# A nanobody on an ASCH domain: reading the interface one substitution at a time

The target is an ASCH domain-containing protein from Oxalobacteraceae, and the shown sequence may be only one domain of it. The binder is a nanobody, numbered sequentially along the chain. Every structure and every outcome here is computed, not measured, so whether any of these designs binds in reality is unknown.

Target sequence: MLDYYFPAALVPEIISGRKNRVVTALPASGLPPPVGSRVHLYSGSGKKDRVLIAQGRICAVRPVLLWGDLMAVDGRDLSATEAQAFALAEGYVSFEQLKAWCQQRHALPFSGYLAQWEAHPIPIQSPLF

Starting nanobody: QVQLQESGGGLVQAGGSLRLTCALSERLSSDYKLGWFRQPPGKEREFVASLKWSDGTTHYTDSVKGRFTISRDNAENTLYLQMNSLKTEDTAVYYCAAVNLTRGGYAVYLIYWGQGTQVTVSS

Modelled complex:
């Protein structure tokens, strides 16, 4: 079971299916999740404030490398234009923002993975009751 | 699995030069990217220079451009970092690193590291 957390701004993209993947670091085991692993997608920052917005399974995993300021995905170096487009698709405003996120949490170089899921949104229950 | 061993570090006067060597335990295929990283005292490890083994393409962090040169010797199976016009802020433990970029069913990039060599630049 994998728990992924997203800022509220990304919830509409996840529910619509426009965002179906995430870049993340390797777990403590050193291995990425196998294809078919169950995933829960939350809004929030942790267990105290999380809301389940979708659940499903990992359908693809691709290696990601941030080697200084150069990025590679699935064996291919990204051009500057491709790196910018990649960062936008991941919900950042720029490749620089993606780099900063990686650097704040991990030493460079960053070796991680891009996990892609197939998921169904969970209907959000109104808190008015 | 490739092993890396750095050498050539030491104490040097500001304005001086050093050449770091990274010995590789095996011949690398064209799919490797090599690099030098450094960890200054009390700071996080940072990128210095990179070389793509296949075509020799290099990339440098801004603070070392024009002063440092990354190079390789394929026959000797070594990576070099020539450091000229050294500054006190270049003081760090220097690491060489290698990563294989080949698609091959691996879901992660495996990064191979050396043990590090100390460079100290005195004023």
């Amino acid at each position: 079971m994998l728990d992924y957390y997203f800022p509220a701004a990304l919830v509409p993209e996840i529910i619509s299916g426009r965002k179906n993947r995430v870049v993340t670091a390797l777990p403590a085991s050193g291995l990425p999740p196998p294809v078919g692993s169950r995933v829960h997608l939350y809004s929030g920052s942790g267990k105290k404030d999380r809301v389940l917005i979708a659940q499903g399974r990992i359908c693809a995993v691709r290696p990601v490398l941030l080697w200084g300021d150069l990025m590679a995905v699935d064996g291919r170096d990204l051009s500057a234009t491709e790196a910018q487009a990649f960062a936008l698709a991941e919900g950042y405003v720029s490749f620089e923002q993606l780099k900063a996120w990686c650097q704040q949490r991990h030493a460079l170089p960053f070796s991680g993975y891009l996990a892609q899921w197939e998921a169904h949104p969970i209907p959000i229950q109104s808190p008015l009751f | 699995q490739v092993q890396l061993q750095e050498s050539g570090g030491g104490l040097v006067q500001a304005g001086g030069s050093l050449r770091l060597t990274c010995a590789l335990s095996e011949r690398l295929s064209s799919d490797y990217k090599l690099g030098w990283f450094r960890q200054p005292p009390g700071k996080e490890r940072e990128f210095v220079a990179s070389l793509k083994w296949s075509d020799g393409t290099t990339h440098y962090t801004d603070s070392v451009k024009g002063r440092f040169t990354i190079s390789r010797d394929n026959a000797e199976n070594t990576l070099y970092l020539q450091m000229n016009s050294l500054k006190t802020e270049d003081t760090a433990v220097y690491y060489c690193a290698a990563v294989n970029l080949t698609r091959g069913g691996y879901a992660v990039y495996l990064i191979y590291w050396g043990q590090g060599t100390q460079v100290t630049v005195s004023s």

In the starting model, the nanobody covers a largely greasy patch of the target built around Pro63, Leu65 and Trp67, with acidic Asp77 nearby. CDR3 does most of the work. Its Tyr109 lies against the target's Pro63, Val64 and Leu65, its side chain hydrogen-bonds to the backbone of Gly75, and its own backbone hydrogen-bonds to Ser111. The binder's Val99 touches Leu65 and Trp67, while Ala107 and Val108 reach Pro32. From CDR1 and CDR2, Lys33 and Lys52 each form a salt bridge with the target's Asp77. Framework residues Phe37 and Trp113 sit against Pro109. Each mutant below is compared with the incumbent, the best design so far.

## 1. Lys33Phe

This CDR1 substitution is favored by the calculation, and the mutant becomes the incumbent. Lys33 lies on the target's Trp67 and pairs with Asp77. Phe33 gives up that salt bridge but keeps Trp67, touches Leu70 and stays in contact with Asp77. The likely gain is an aromatic, nonpolar side chain on a nonpolar surface, which here seems to outweigh the lost charge pairing.

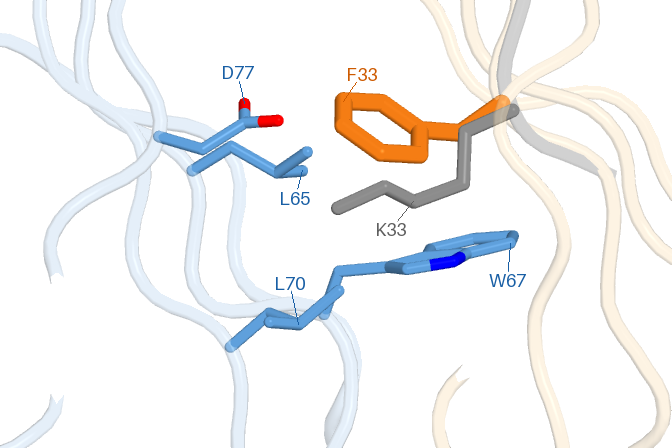
Close-up of Lys33Phe with target residues Leu65, Trp67, Leu70 and Asp77; the old side chain is gray, the new one orange and the target blue. Only one of the repeated predictions is pictured each time, with dashes for its possible hydrogen bonds; the text goes by what most predictions agree on, which may be fewer bonds.

## 2. Tyr109Ser and Ile111Trp

With both CDR3 substitutions in place, the mutant is expected to be a much weaker binder, and the incumbent stays. Tyr109 had covered the target's Pro63, Val64, Leu65 and Ala72, and Ile111 had touched Leu65 and Pro109. The model places neither replacement with confidence, so new contacts cannot be read. Serine is far too small to replace tyrosine's coverage, which may contribute, but the two changes cannot be separated.

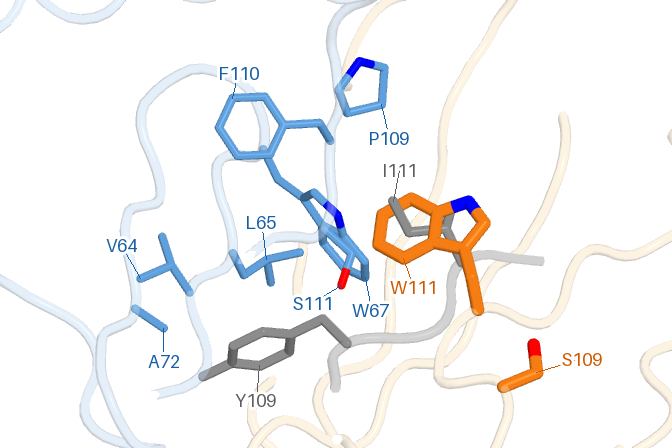
Close-up of Ile111Trp and Tyr109Ser with target residues Val64, Leu65, Trp67, Ala72, Pro109, Phe110 and Ser111.

## 3. Leu34Ile and Tyr109Met

The modelled interface deteriorates in this double mutant, so the incumbent is retained. In CDR1, residue 34 only grazes the target's Trp67, before and after. In CDR3, Met109 still meets Pro63 and Ala72 and keeps the backbone hydrogen bond to Ser111, but loses Val64 and the hydrogen bond to Gly75's backbone. Binder Leu101 gains a contact with Gly75. Methionine is greasy but has no hydroxyl, a plausible part of the loss, though the pair was tested together.

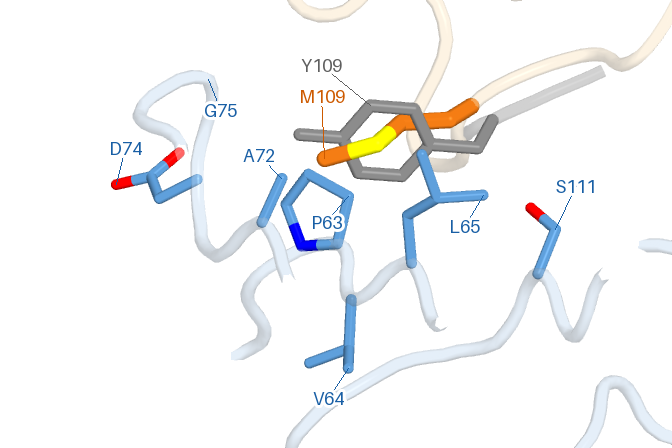
Close-up of Tyr109Met with target residues Pro63, Val64, Leu65, Ala72, Asp74, Gly75 and Ser111.

## 4. Val99Leu

This single CDR3 substitution is strongly disfavored by the calculation; the incumbent holds. Valine and leucine touch the same two target residues, Leu65 and Trp67, so the contacts do not explain the drop. Perhaps the larger leucine fits less comfortably there.

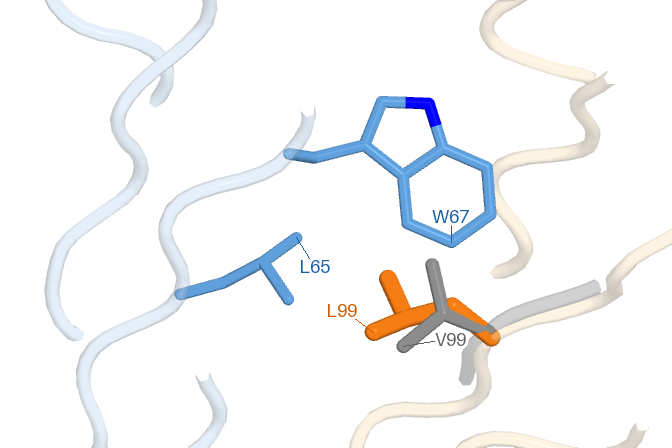
Close-up of Val99Leu with target residues Leu65 and Trp67.

## 5. Phe33Lys and Asn100Thr

Predicted affinity rises for this double mutant, which becomes the new incumbent. The first substitution restores the original CDR1 lysine: contact with the target's Leu70 goes, Trp67 stays covered, and the salt bridge with Asp77 returns. The second, in CDR3, swaps one small polar residue for another at a position with no lasting target contact in either form. The contacts therefore do not show what Thr100 contributes, and this comparison alone cannot divide the credit.

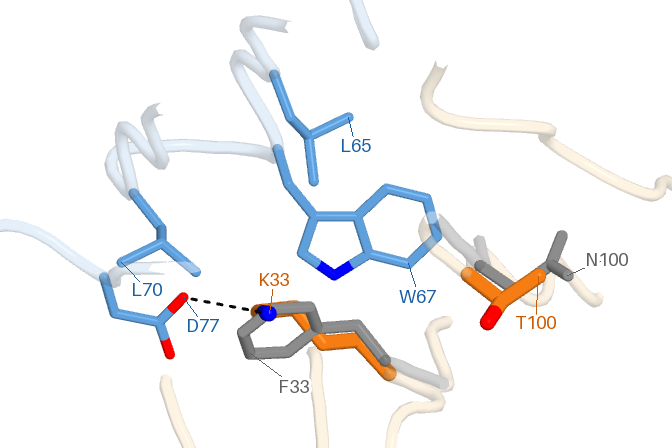
Close-up of Phe33Lys and Asn100Thr with target residues Leu65, Trp67, Leu70 and Asp77.

## 6. Val99Leu, on the new incumbent

The same CDR3 substitution is tried again, now beside Lys33 and Thr100, and is expected to make a weaker binder. The incumbent remains. Once more, both side chains touch the target's Leu65 and Trp67, and the contact pattern offers no explanation. Leucine's extra bulk remains a reasonable suspicion, and the preference for valine holds in both backgrounds.

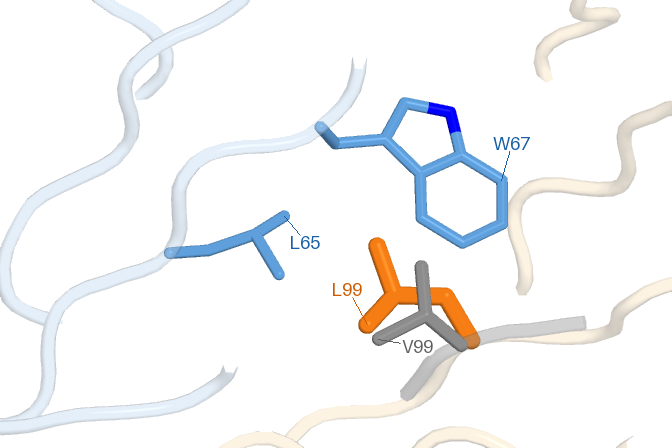
Close-up of Val99Leu with target residues Leu65 and Trp67.

## 7. Ala107Pro

Predicted affinity is essentially unchanged by this CDR3 substitution, and the incumbent stays. Ala107 rests on the target's Pro63, whereas Pro107 only brushes it. Nearby, binder Tyr106 trades Leu31 for Pro34, and Arg103 loses both its salt bridge with Asp74 and its hydrogen bond to that residue's backbone. With so much rearranged at so little predicted cost, these contacts may matter less than they appear to.

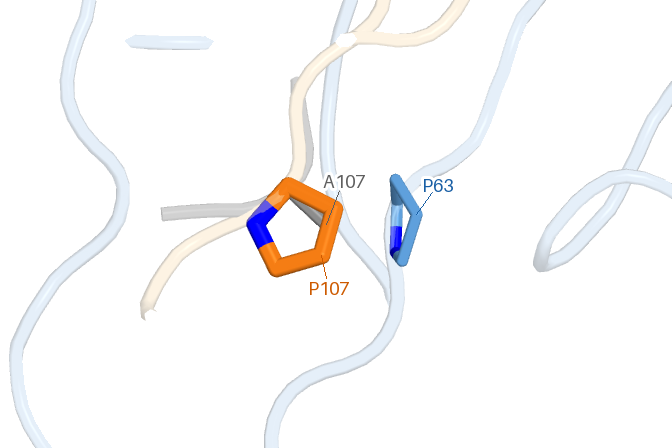
Close-up of Ala107Pro with target residue Pro63.

## 8. Leu101Asn

The calculation disfavors this CDR3 substitution, leaving the incumbent in place. Leu101 sits against the target's Pro63; Asn101 finds no lasting partner. Arg103 also lets go of Asp74, while binder Ile111 picks up Leu65 and Ser111 without rescuing the result. A polar side chain is probably a poor substitute for leucine beside a proline.

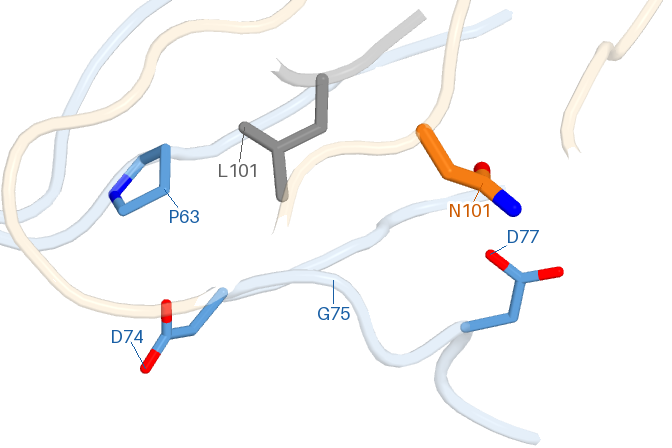
Close-up of Leu101Asn with target residues Pro63, Asp74, Gly75 and Asp77.

## 9. Arg103Gly and Tyr109Gln

Predicted affinity falls sharply when these two CDR3 substitutions are combined, and the incumbent is kept. Gly103 has no side chain with which to hold the target's Asp74. Gln109 still touches Pro63 and hydrogen-bonds to Ser111, but leaves Val64, Leu65 and Gly75. The binder's Lys52, Leu101 and Tyr106 also lose their contacts with Asp77, Pro63 and Pro32. Glutamine lacks tyrosine's aromatic ring, a likely handicap on this greasy surface, though the share owed to each change is unknown.

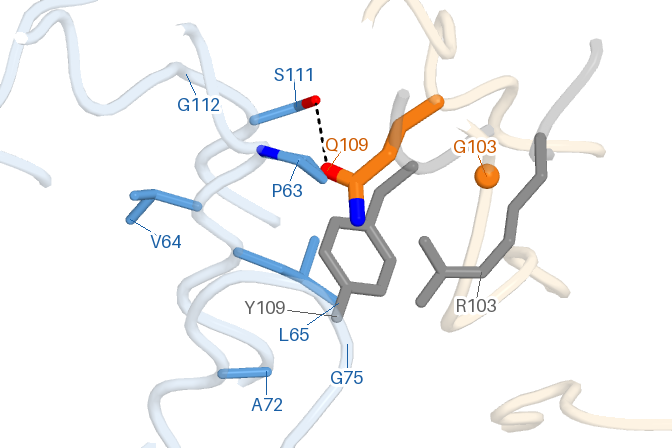
Close-up of Tyr109Gln and Arg103Gly with target residues Pro63, Val64, Leu65, Ala72, Gly75, Ser111 and Gly112.

## 10. Gly35Glu

The modelled interface deteriorates with this CDR1 substitution, and the incumbent survives. Gly35 scarcely meets the target's Trp67, while Glu35 lies squarely against it. In exchange, the binder's Lys33 and Ser50 lose their contacts with Trp67, and Phe47 shifts from Gly68 to Leu70. Ile111 gains Leu65. The bulkier glutamate probably crowds out neighbors that were already using the tryptophan.

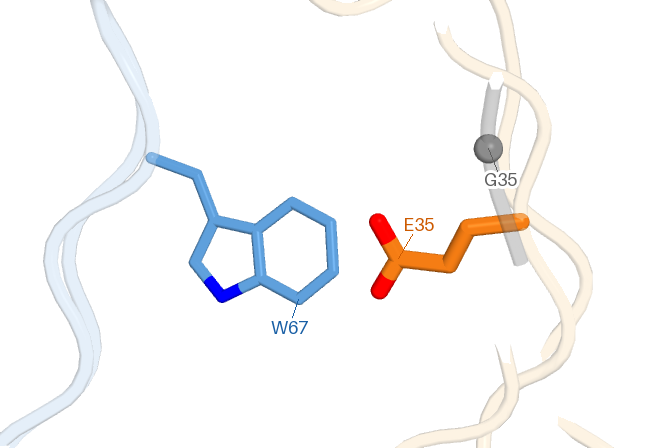
Close-up of Gly35Glu with target residue Trp67.

## 11. Ser50Asn and Tyr109Leu

This pairing of a CDR2 and a CDR3 substitution is expected to be a much weaker binder; the incumbent is unchanged. Ser50 had touched the target's Trp67, and Tyr109 had held Pro63, Val64, Leu65, Gly75 and Ser111. Neither new side chain is placed with confidence, so the model cannot say which contacts survive. Leucine does lack the hydroxyl and the ring of tyrosine, but the blame cannot be assigned to one position.

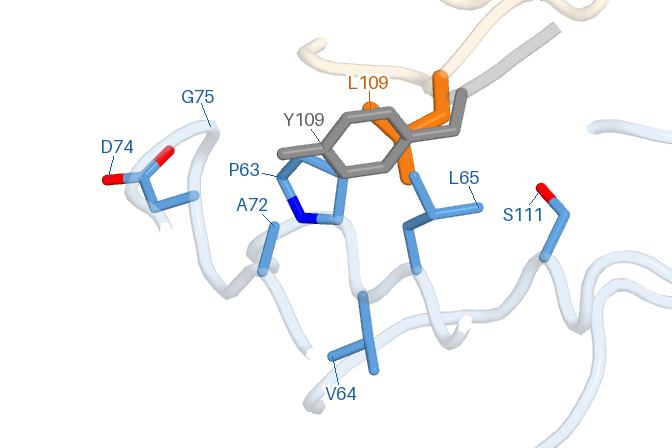
Close-up of Tyr109Leu with target residues Pro63, Val64, Leu65, Ala72, Asp74, Gly75 and Ser111.

## 12. Leu101Glu and Tyr109Phe

Together, these CDR3 substitutions are strongly disfavored by the calculation, and the incumbent stands. Phe109 keeps tyrosine's contacts with the target's Pro63, Val64 and Leu65 and the backbone hydrogen bond to Ser111, losing only the one to Gly75's backbone. Glu101 abandons Pro63, and Arg103 releases Asp74. A charged side chain is probably unwelcome beside Pro63, but the lost hydroxyl at 109 could matter too.

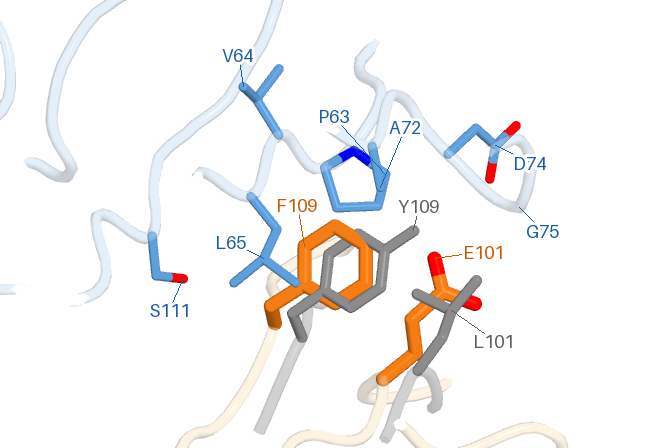
Close-up of Tyr109Phe and Leu101Glu with target residues Pro63, Val64, Leu65, Ala72, Asp74, Gly75 and Ser111.

## 13. Leu101Thr

Predicted affinity falls with this lone CDR3 substitution, so the incumbent carries on. Thr101, like asparagine before it, has no lasting contact with the target's Pro63. Arg103 again loses Asp74, and Tyr106 loses Leu31. Threonine is smaller and more polar than leucine, which plausibly leaves Pro63 poorly covered.

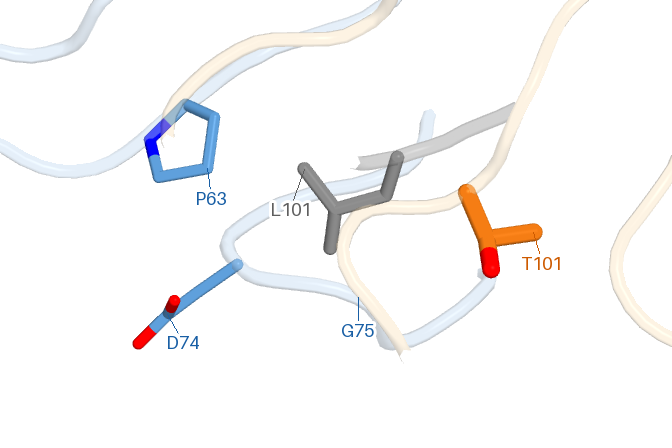
Close-up of Leu101Thr with target residues Pro63, Asp74 and Gly75.

## 14. Val99Pro and Tyr109Phe

This CDR3 double mutant is predicted to bind far more weakly, and the incumbent is retained. Pro99 touches the same target residues as valine, Leu65 and Trp67, and Phe109 again loses only the hydrogen bond to Gly75's backbone. Elsewhere, Lys52 drops Asp77 and Arg103 drops Asp74. Losing tyrosine's hydroxyl may hurt, but the proline could be equally responsible.

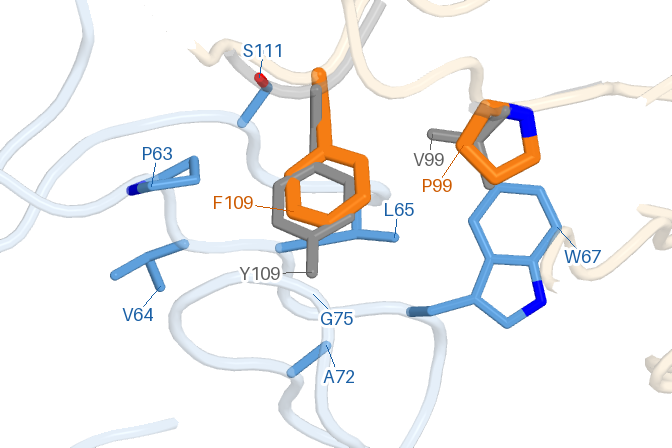
Close-up of Tyr109Phe and Val99Pro with target residues Pro63, Val64, Leu65, Trp67, Ala72, Gly75 and Ser111.

## 15. Tyr106Pro

The calculation sees no real difference after this CDR3 substitution, and the incumbent keeps its place. Tyr106 touches the target's Leu31 and Pro32; Pro106 retains only Pro32. The nonpolar proline apparently covers enough of this edge to compensate for the smaller contact.

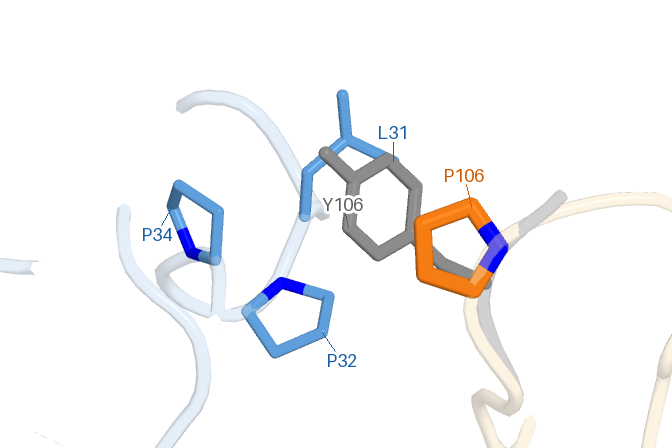
Close-up of Tyr106Pro with target residues Leu31, Pro32 and Pro34.

## The final design

The overall best is the mutant from the fifth round, carrying Lys33 and Thr100. Because Lys33 is the original residue, it differs from the start only by Asn100Thr, yet it is predicted to be a far stronger binder. That comparison isolates the threonine's benefit beside Lys33, although its contacts leave the cause unexplained.

Final nanobody: QVQLQESGGGLVQAGGSLRLTCALSERLSSDYKLGWFRQPPGKEREFVASLKWSDGTTHYTDSVKGRFTISRDNAENTLYLQMNSLKTEDTAVYYCAAVTLTRGGYAVYLIYWGQGTQVTVSS

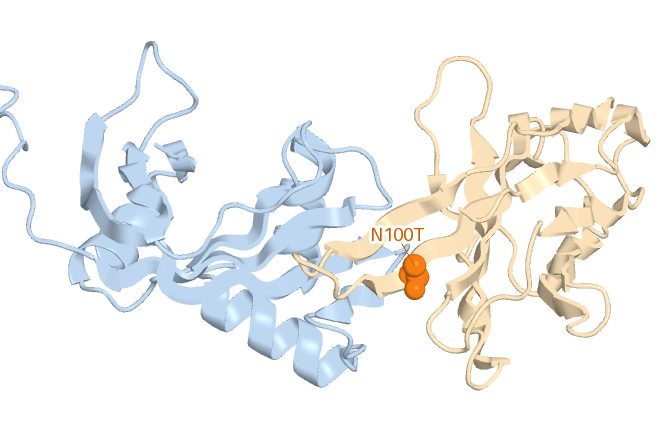
The whole final complex, with the target pale blue, the binder pale orange and the side chain that differs from the start, Thr100, as orange spheres.

## What this target wants from a binder

The predictions favor a greasy CDR3 surface over the target's Pro63, Leu65 and Trp67, with a few well-placed polar contacts around it. Position 109 looks central, and tyrosine is the side chain to keep: serine, methionine, glutamine, leucine and phenylalanine all appeared in poorer designs. Each came with another substitution, however, so the cost at 109 alone is unproven.

Position 101 favors leucine against Pro63. Asparagine and threonine were each worse alone, and glutamate fared badly in a pair. Position 99 favors valine; leucine was worse in two backgrounds despite identical contacts, a reminder that a contact list is not the whole story. At 35, glycine leaves Trp67 free for its neighbors, and glutamate is best avoided.

Near Asp77, position 33 can be lysine or phenylalanine. Phenylalanine was better beside Asn100, but it was never tried with Thr100, so the best choice there remains open. Threonine at 100 is favored beside Lys33. Positions 106 and 107 each tolerate proline, making them reasonable places to explore. Arg103's link to Asp74 looks helpful but not decisive, since it vanished in the proline mutant at 107 with little predicted effect.